# Side-chain changes in a minibinder against a hydroxymethyltransferase

A tryptophan, set among phenylalanine and tyrosine rings, marked the site on the target, 3-methyl-2-oxobutanoate hydroxymethyltransferase from Bacteroidota. The binder designed against it was a miniprotein of 75 residues.

Target sequence: MTRLLLLLALCISSVATGQESEEVAVKKAIDTFFEGFHKGDTVLMKSVMMGKFITQTAHKNKEGKDVLTTDDSSTLLKAIGERKSDQKWDERLLDYSIKVDGNMANAWTPYEFWYNDNFNHCGVNSFQLFNDNGQWKIIYLIDTRKKAGCQD

Starting binder sequence: MSEKEIKKIKIGFELKEEVKTILKNMPDGSDPIDAGLVRLKLSNIIEFAKKTGVGPSFKEFMGEEIYKEVMEKLK

Folding the sequences together gives this model.
Amino acid sequence: MTRLLLLLALCISSVATGQESEEVAVKKAIDTFFEGFHKGDTVLMKSVMMGKFITQTAHKNKEGKDVLTTDDSSTLLKAIGERKSDQKWDERLLDYSIKVDGNMANAWTPYEFWYNDNFNHCGVNSFQLFNDNGQWKIIYLIDTRKKAGCQD
Amino acid sequence: MSEKEIKKIKIGFELKEEVKTILKNMPDGSDPIDAGLVRLKLSNIIEFAKKTGVGPSFKEFMGEEIYKEVMEKLK
Repeated sequence: MTRLLLLLALCISSVATGQESEEVAVKKAIDTFFEGFHKGDTVLMKSVMMGKFITQTAHKNKEGKDVLTTDDSSTLLKAIGERKSDQKWDERLLDYSIKVDGNMANAWTPYEFWYNDNFNHCGVNSFQLFNDNGQWKIIYLIDTRKKAGCQD
Repeated sequence: MSEKEIKKIKIGFELKEEVKTILKNMPDGSDPIDAGLVRLKLSNIIEFAKKTGVGPSFKEFMGEEIYKEVMEKLK
């Protein structure tokens, strides 16, 4: 009886640890991406990106119209790599909601962007990821941006 | 007018419309990431215009108002 209960607990623990391990690995890929972003380290960012993909922003333009802006990840990387040394870019992730299904994952990360220690905007990042031979890599990113309604 | 000249005029109009869209769709109070992305897109358009033969007349083609705004974003 006691040995059977321990075996069942180990099996349950193994399954839960396996699922939690993949969510932790996805979170680590996202954290690595933003570590590179904060440092201007595009090599580090590329290490968790799968090739070239599109990036999008759903926002309002100067006239208040809803627009979708599309860029490619190489343009984003170049902008980050060209950041001047007197610019401090600080994307603060407020939460992580991660789902994993086999070799595919997504992550929903509410965020605040701070520039030179001043609040700039908030929004949500929506990531899609693929497990490339045991390593989670970003294959798509869309975010929202707003200046009002940011947890005030 | 030759086919080459007609093609350059069409390219020029397409580039002008692309520039207008980029400038129109900038977020209000742009952050430094958005500013960098806009600068790179505008630089790429200028470089493409040079390579396709639209470049020497880019200022005249865009008009002074649009050209001035583009040059401000490239600073």

All structures and binding outcomes here were computed from predicted interfaces, and none was measured.

In the starting model, Pro32 and Ile33 of the binder's second helix lay against that tryptophan, Trp89, and its aromatic neighbours. Farther along, binder Leu37 and Leu40 rested on a target helix, while binder Asp31, Asp34 and Lys41 formed salt bridges. Binder Asn25 and Pro27 met the target's strands near His59 and Val67. Each variant was built on and compared with the best design so far, called the reference.

## K41A

With K41A, the binder was predicted to grip the target less well. Lys41, in the binder's second helix, had lain against target Asp71 and formed a salt bridge with it. Alanine has neither the reach nor the charge for that pairing, a likely reason for the decline, although the variant could not be placed reliably. Lys41 was retained.

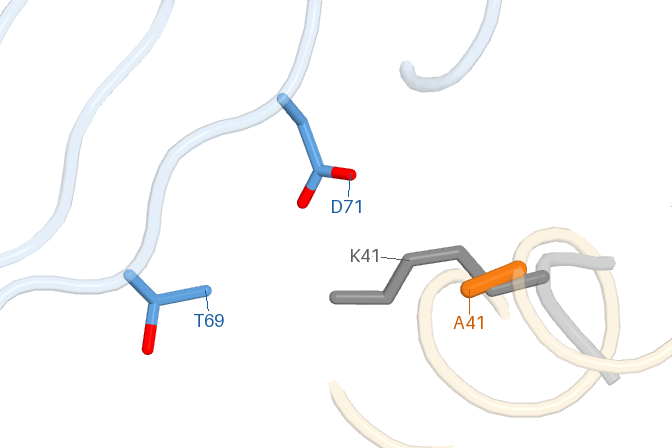
K41A near target Thr69 and Asp71, with the old side chain in gray, the new one in orange and target residues in blue. Dashes in these pictures mark polar contacts in a single prediction; only those that persist from model to model count as bonds in the text.

## N25S

Computationally, the binder carrying N25S bound less favorably than the reference. Asn25, in the binder's first helix, had hydrogen-bonded to target Asn61 and touched target Val67. The shorter serine may have filled that space poorly, but its modelled position was too uncertain to tell. The change was set aside.

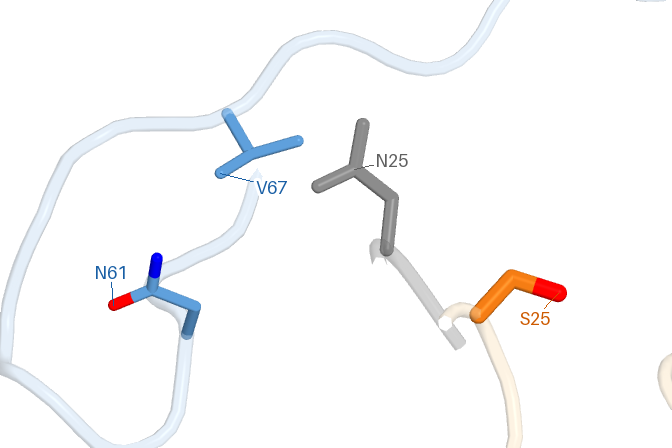
N25S beside target Asn61 and Val67.

## K41L

The K41L change seemed to hurt predicted binding. Leucine restored much of the bulk that alanine lacked, yet it could not replace the salt bridge from binder Lys41 to target Asp71. No trustworthy pose emerged, but the two substitutions together suggested that charge mattered here. The starting design remained the reference.

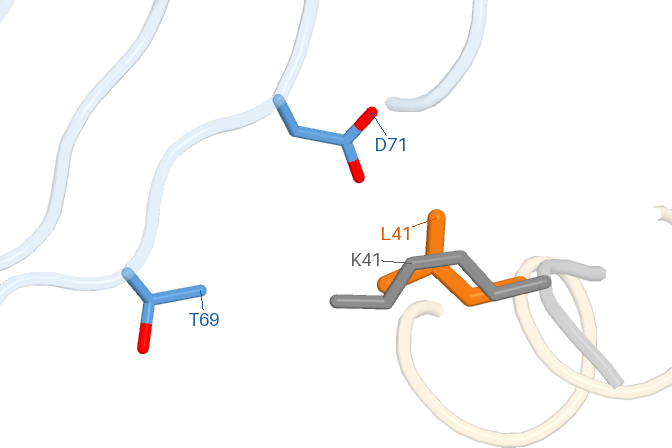
K41L near target Thr69 and Asp71.

## L40T

For the L40T variant, the modelled interface bound better. In the binder's second helix, Leu40 had rested on target Thr75, Lys78 and Ala79. Threonine kept contact with Lys78 and Ala79 and added a hydrogen bond to target Glu82.

Elsewhere, binder Met26 gained a backbone-to-backbone hydrogen bond with target Lys62, and binder Asn44 bonded to target Lys78, while binder Asn25 lost its bond to target Asn61. A smaller side chain may have let the binder settle differently against the target helix. This variant became the reference.

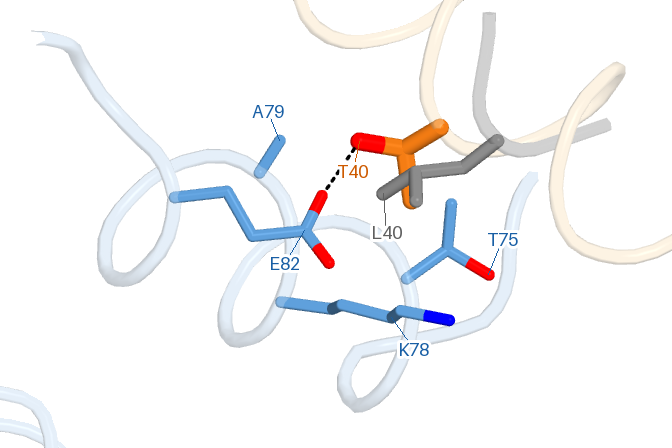
L40T facing target Thr75, Lys78, Ala79 and Glu82.

## D34E

D34E yielded a binder predicted to be tighter. Glutamate preserved the salt bridge from this second-helix position to target Arg145, and binder Pro32 gained contact with target Asn120. The extra methylene perhaps gave the charged pair more freedom, allowing nearby residues to adjust. The change was carried forward with L40T.

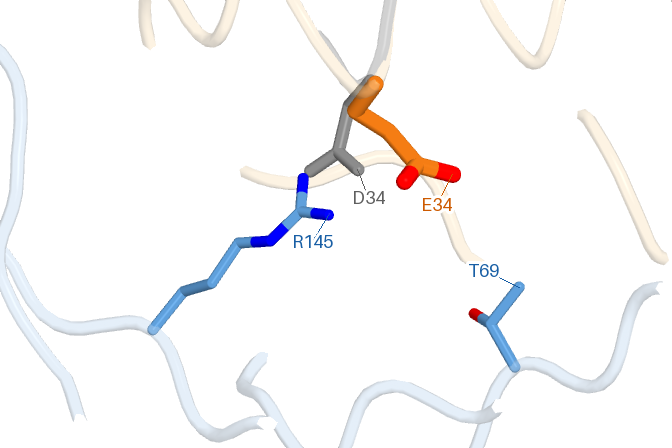
D34E near target Thr69 and Arg145.

## K24D

With K24D, the binder's computed grip was about the same. Lys24, in the binder's first helix, had placed a positive charge near target Lys65. Aspartate removed that pairing of like charges and kept the backbone hydrogen bond to target Asn61. The repulsion had apparently cost little, and the reference kept Lys24.

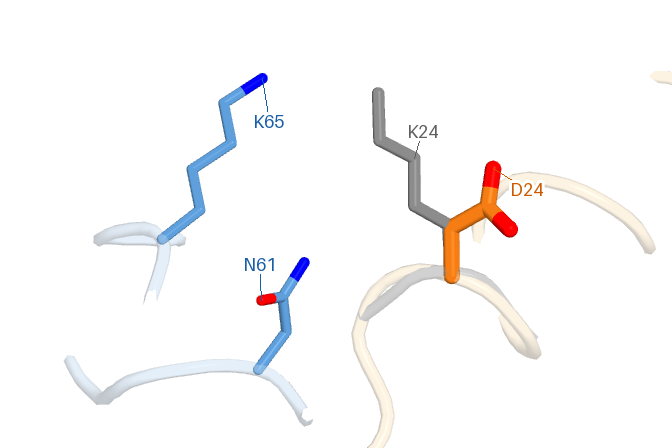
K24D beside target Asn61 and Lys65.

## T40H

In the calculations, the T40H variant bound unfavorably compared with the reference. Histidine still touched target Thr75 and Lys78, but lacked threonine's contact with target Ala79 and its hydrogen bond to target Glu82. Binder Pro32 also parted from target Asn120, and binder Asn44 lost its bond to Lys78. The ring was probably too bulky for this spot, and Thr40 stayed.

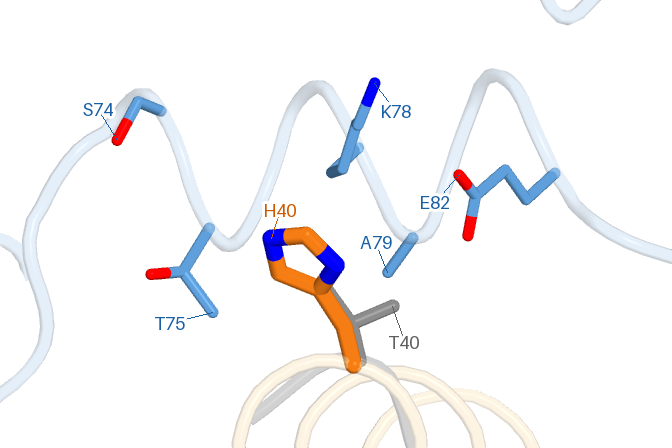
T40H facing target Ser74, Thr75, Lys78, Ala79 and Glu82.

## N25K

The N25K change appeared to hurt modelled binding severely. In the reference, binder Asn25 lay against target Val67 and made a backbone hydrogen bond with target His59, whereas lysine found no lasting partner. The neighbouring backbone bonds, from binder Lys24 to target Asn61 and binder Met26 to target Lys62, disappeared too.

A new hydrogen bond from binder Ser30 to target Lys147 did not compensate. A long, positive side chain may have unsettled the whole segment beside this lysine-rich part of the target. Asn25 was kept.

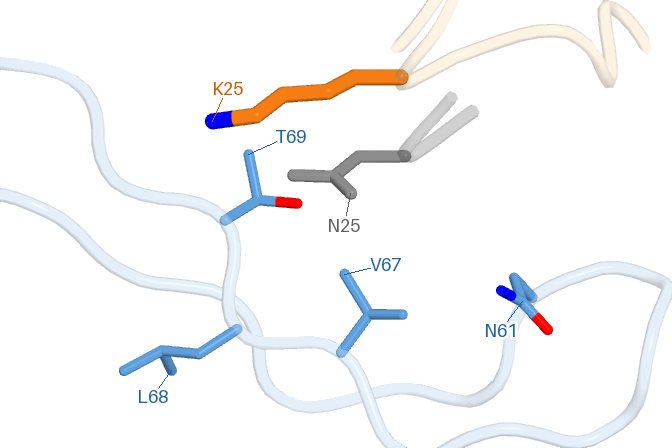
N25K near target Asn61, Val67, Leu68 and Thr69.

## P27S

The P27S variant was predicted to bind better. Pro27, in the loop between the binder's first and second helices, had leaned on target His59, while serine only grazed the target from His59 to Lys62. Binder Ser30 exchanged a backbone hydrogen bond to target Lys147 for a side-chain one. Binder Pro32 lost contact with target Asn120, and binder Glu34 lost its salt bridge to target Arg145.

These contacts did not readily explain the gain, though removing proline's rigid ring may have relaxed the loop. The variant became the reference.

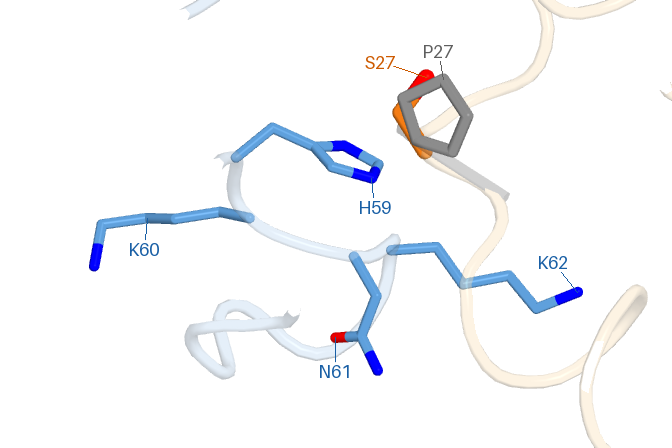
P27S alongside target His59, Lys60, Asn61 and Lys62.

## K41R

K41R gave a binder computed to be equivalent to the reference. Arginine maintained the salt bridge to target Asp71, though not lysine's close packing against that residue and target Thr75. Taken with the alanine and leucine variants, this pointed to positive charge as the main requirement at binder position 41. Lysine remained in place.

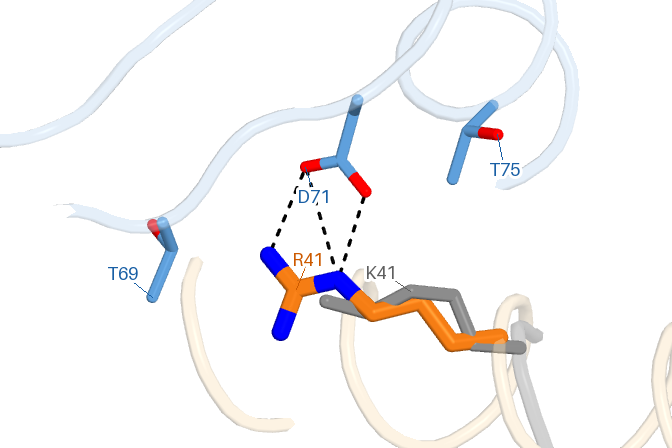
K41R near target Thr69, Asp71 and Thr75.

## N44E

With N44E, the binder was expected to hold the target about as well as before. Asn44, in the binder's second helix, had hydrogen-bonded to target Lys78, and glutamate bonded to target Thr75 instead. Binder Leu37 gained contact with target Ala79 as binder Ile33 lost contact with target Arg145. The exchanges seemed to cancel, and the change was not adopted.

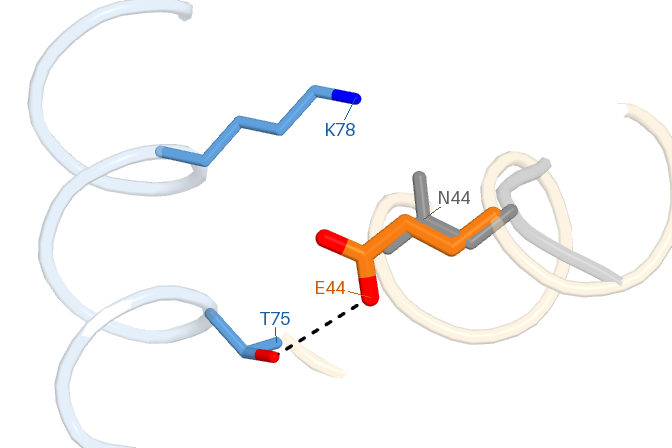
N44E beside target Thr75 and Lys78.

## T40V

Computationally, the binder carrying T40V bound more favorably than the reference. By this stage, binder Thr40 touched target Thr75 and Lys78 but no longer bonded to target Glu82. Valine, similar in shape but with a methyl in place of the hydroxyl, kept those contacts and also reached target Ala79.

Binder Arg39 gained a salt bridge to Glu82, while binder Ile33 lost contact with target Arg145 and binder Asn44 lost its bond to Lys78. A compact, nonpolar group plausibly suited the small hydrophobic surface around Ala79. T40V was carried forward.

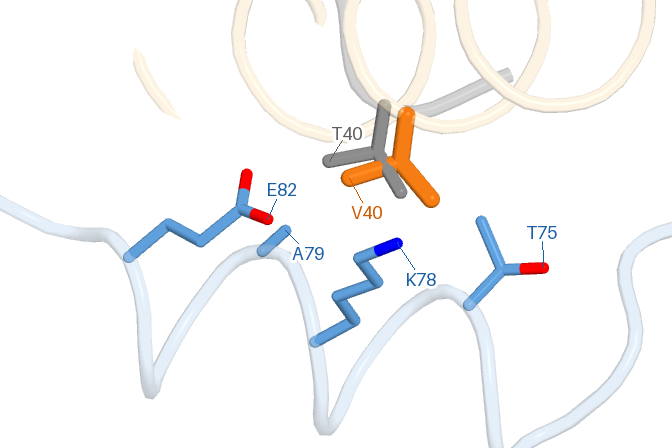
T40V facing target Thr75, Lys78, Ala79 and Glu82.

## V40M

The V40M change seemed to weaken predicted binding. Methionine touched target Lys78, Ala79 and Glu82 but gave up valine's contact with target Thr75, and binder Asn44 regained its bond to Lys78. Like leucine and histidine, it fared worse than a small, beta-branched residue, suggesting limited room between the helices. Val40 was retained.

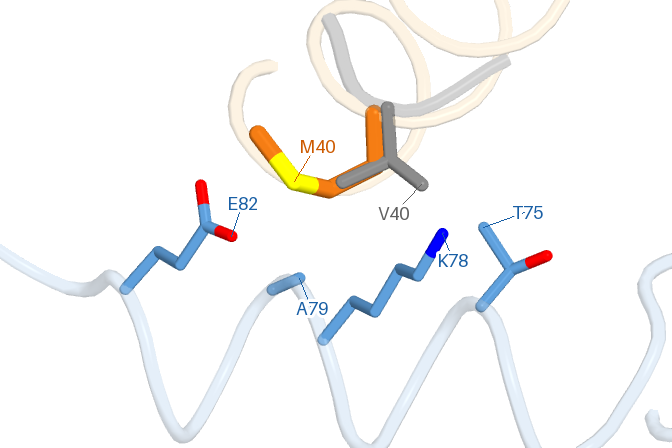
V40M against target Thr75, Lys78, Ala79 and Glu82.

## M26E

For the M26E variant, the modelled interface bound far worse. Met26, in the binder's loop, had shared a backbone-to-backbone hydrogen bond with target Lys62, which glutamate scarcely contacted. The return of the bond between binder Asn44 and target Lys78 did not offset this.

Glutamate might look like a natural partner for lysine, but the lost bond belonged to the main chain. Methionine may have helped hold the loop in the shape that bond required. The reference was unchanged.

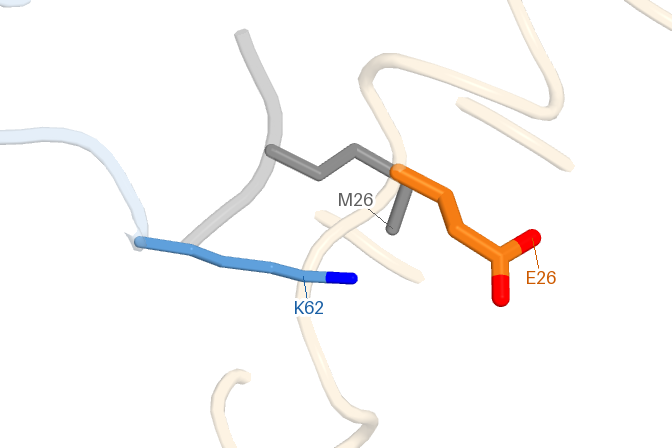
M26E beside target Lys62.

## I33V

I33V produced a binder whose predicted affinity roughly matched the reference. Ile33, early in the binder's second helix, had nestled against target Phe37, Trp89 and Phe113. Valine, one carbon smaller, no longer reached Phe37 but kept the other rings, which apparently sufficed. Ile33 stayed.

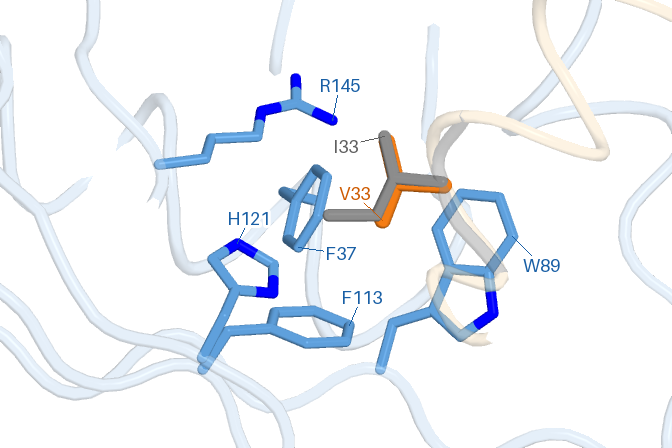
I33V among target Phe37, Trp89, Phe113, His121 and Arg145.

## K24I

With K24I, the binder was predicted to grip the target far less well. Binder Lys24 had made a backbone hydrogen bond to target Asn61, but the variant gave no dependable pose for comparison. Since aspartate had been tolerated, loss of positive charge was an unlikely cause. A branched, hydrophobic residue may instead have disturbed the end of the first helix. The change was dropped.

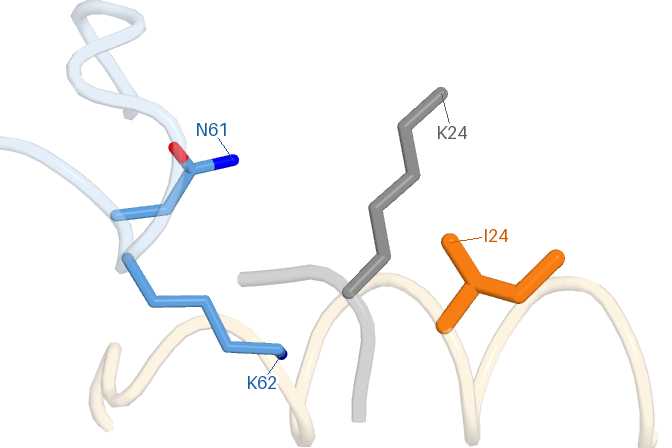
K24I, laid onto the earlier design's pose, near target Asn61 and Lys62.

## L23Y

In the model, the binder carrying L23Y bound less favorably than the reference. Tyrosine preserved the backbone hydrogen bond from this first-helix position to target Lys62, and binder Lys24 no longer sat near the like charge of target Lys65. The contacts therefore did not account for the decline. Leu23 was kept.

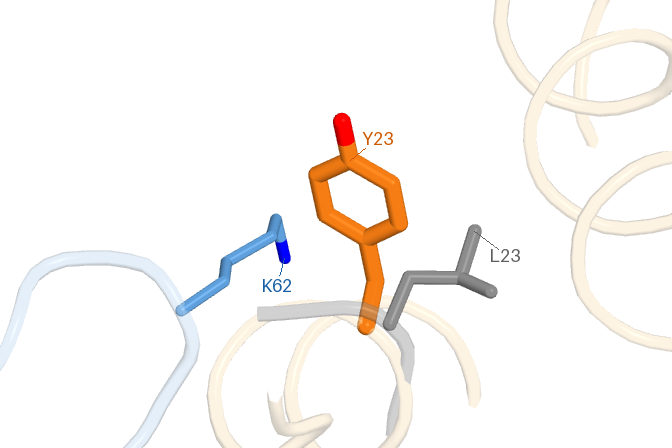
L23Y beside target Lys62.

## The design carrying P27S, D34E and L40V

The best design was the T40V variant, which differed from the start by P27S, D34E and L40V, the last reached by way of threonine. It was predicted to bind far better than the starting design, and its interface was modelled with confidence.

Final binder sequence: MSEKEIKKIKIGFELKEEVKTILKNMSDGSDPIEAGLVRVKLSNIIEFAKKTGVGPSFKEFMGEEIYKEVMEKLK

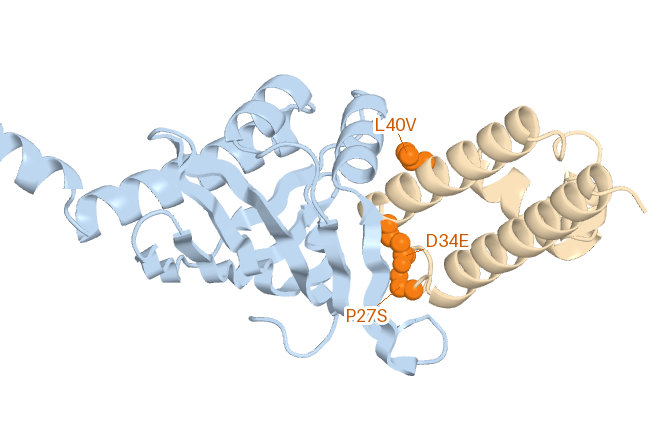
The final complex, with the target in pale blue, the binder in pale orange and the side chains changed by P27S, D34E and L40V as orange spheres.

## What the predictions favored

The preferred interface placed nonpolar binder residues, Pro32 and Ile33, on the aromatic patch around target Trp89, with valine tolerated at position 33. Against the target helix it used binder Leu37 and a small, beta-branched residue at position 40, preferably valine. Salt bridges joined binder Asp31 to target Arg145, binder Arg39 to target Glu82, and binder position 41, as lysine or arginine, to target Asp71. Binder positions 31, 32, 37 and 39 were never varied, so their roles rested on modelled contacts alone.

The predictions also favored keeping binder Leu23, Asn25 and Met26, with a charged residue at position 24, in the segment whose backbone met target Asn61 and Lys62. Serine was preferred to proline at binder position 27, and glutamate to aspartate at 34, although the latter's salt bridge did not persist. The binder substitutions to avoid were larger side chains at 40, uncharged ones at 41, tyrosine at 23, serine at 25 and, above all, isoleucine at 24, lysine at 25 and glutamate at 26.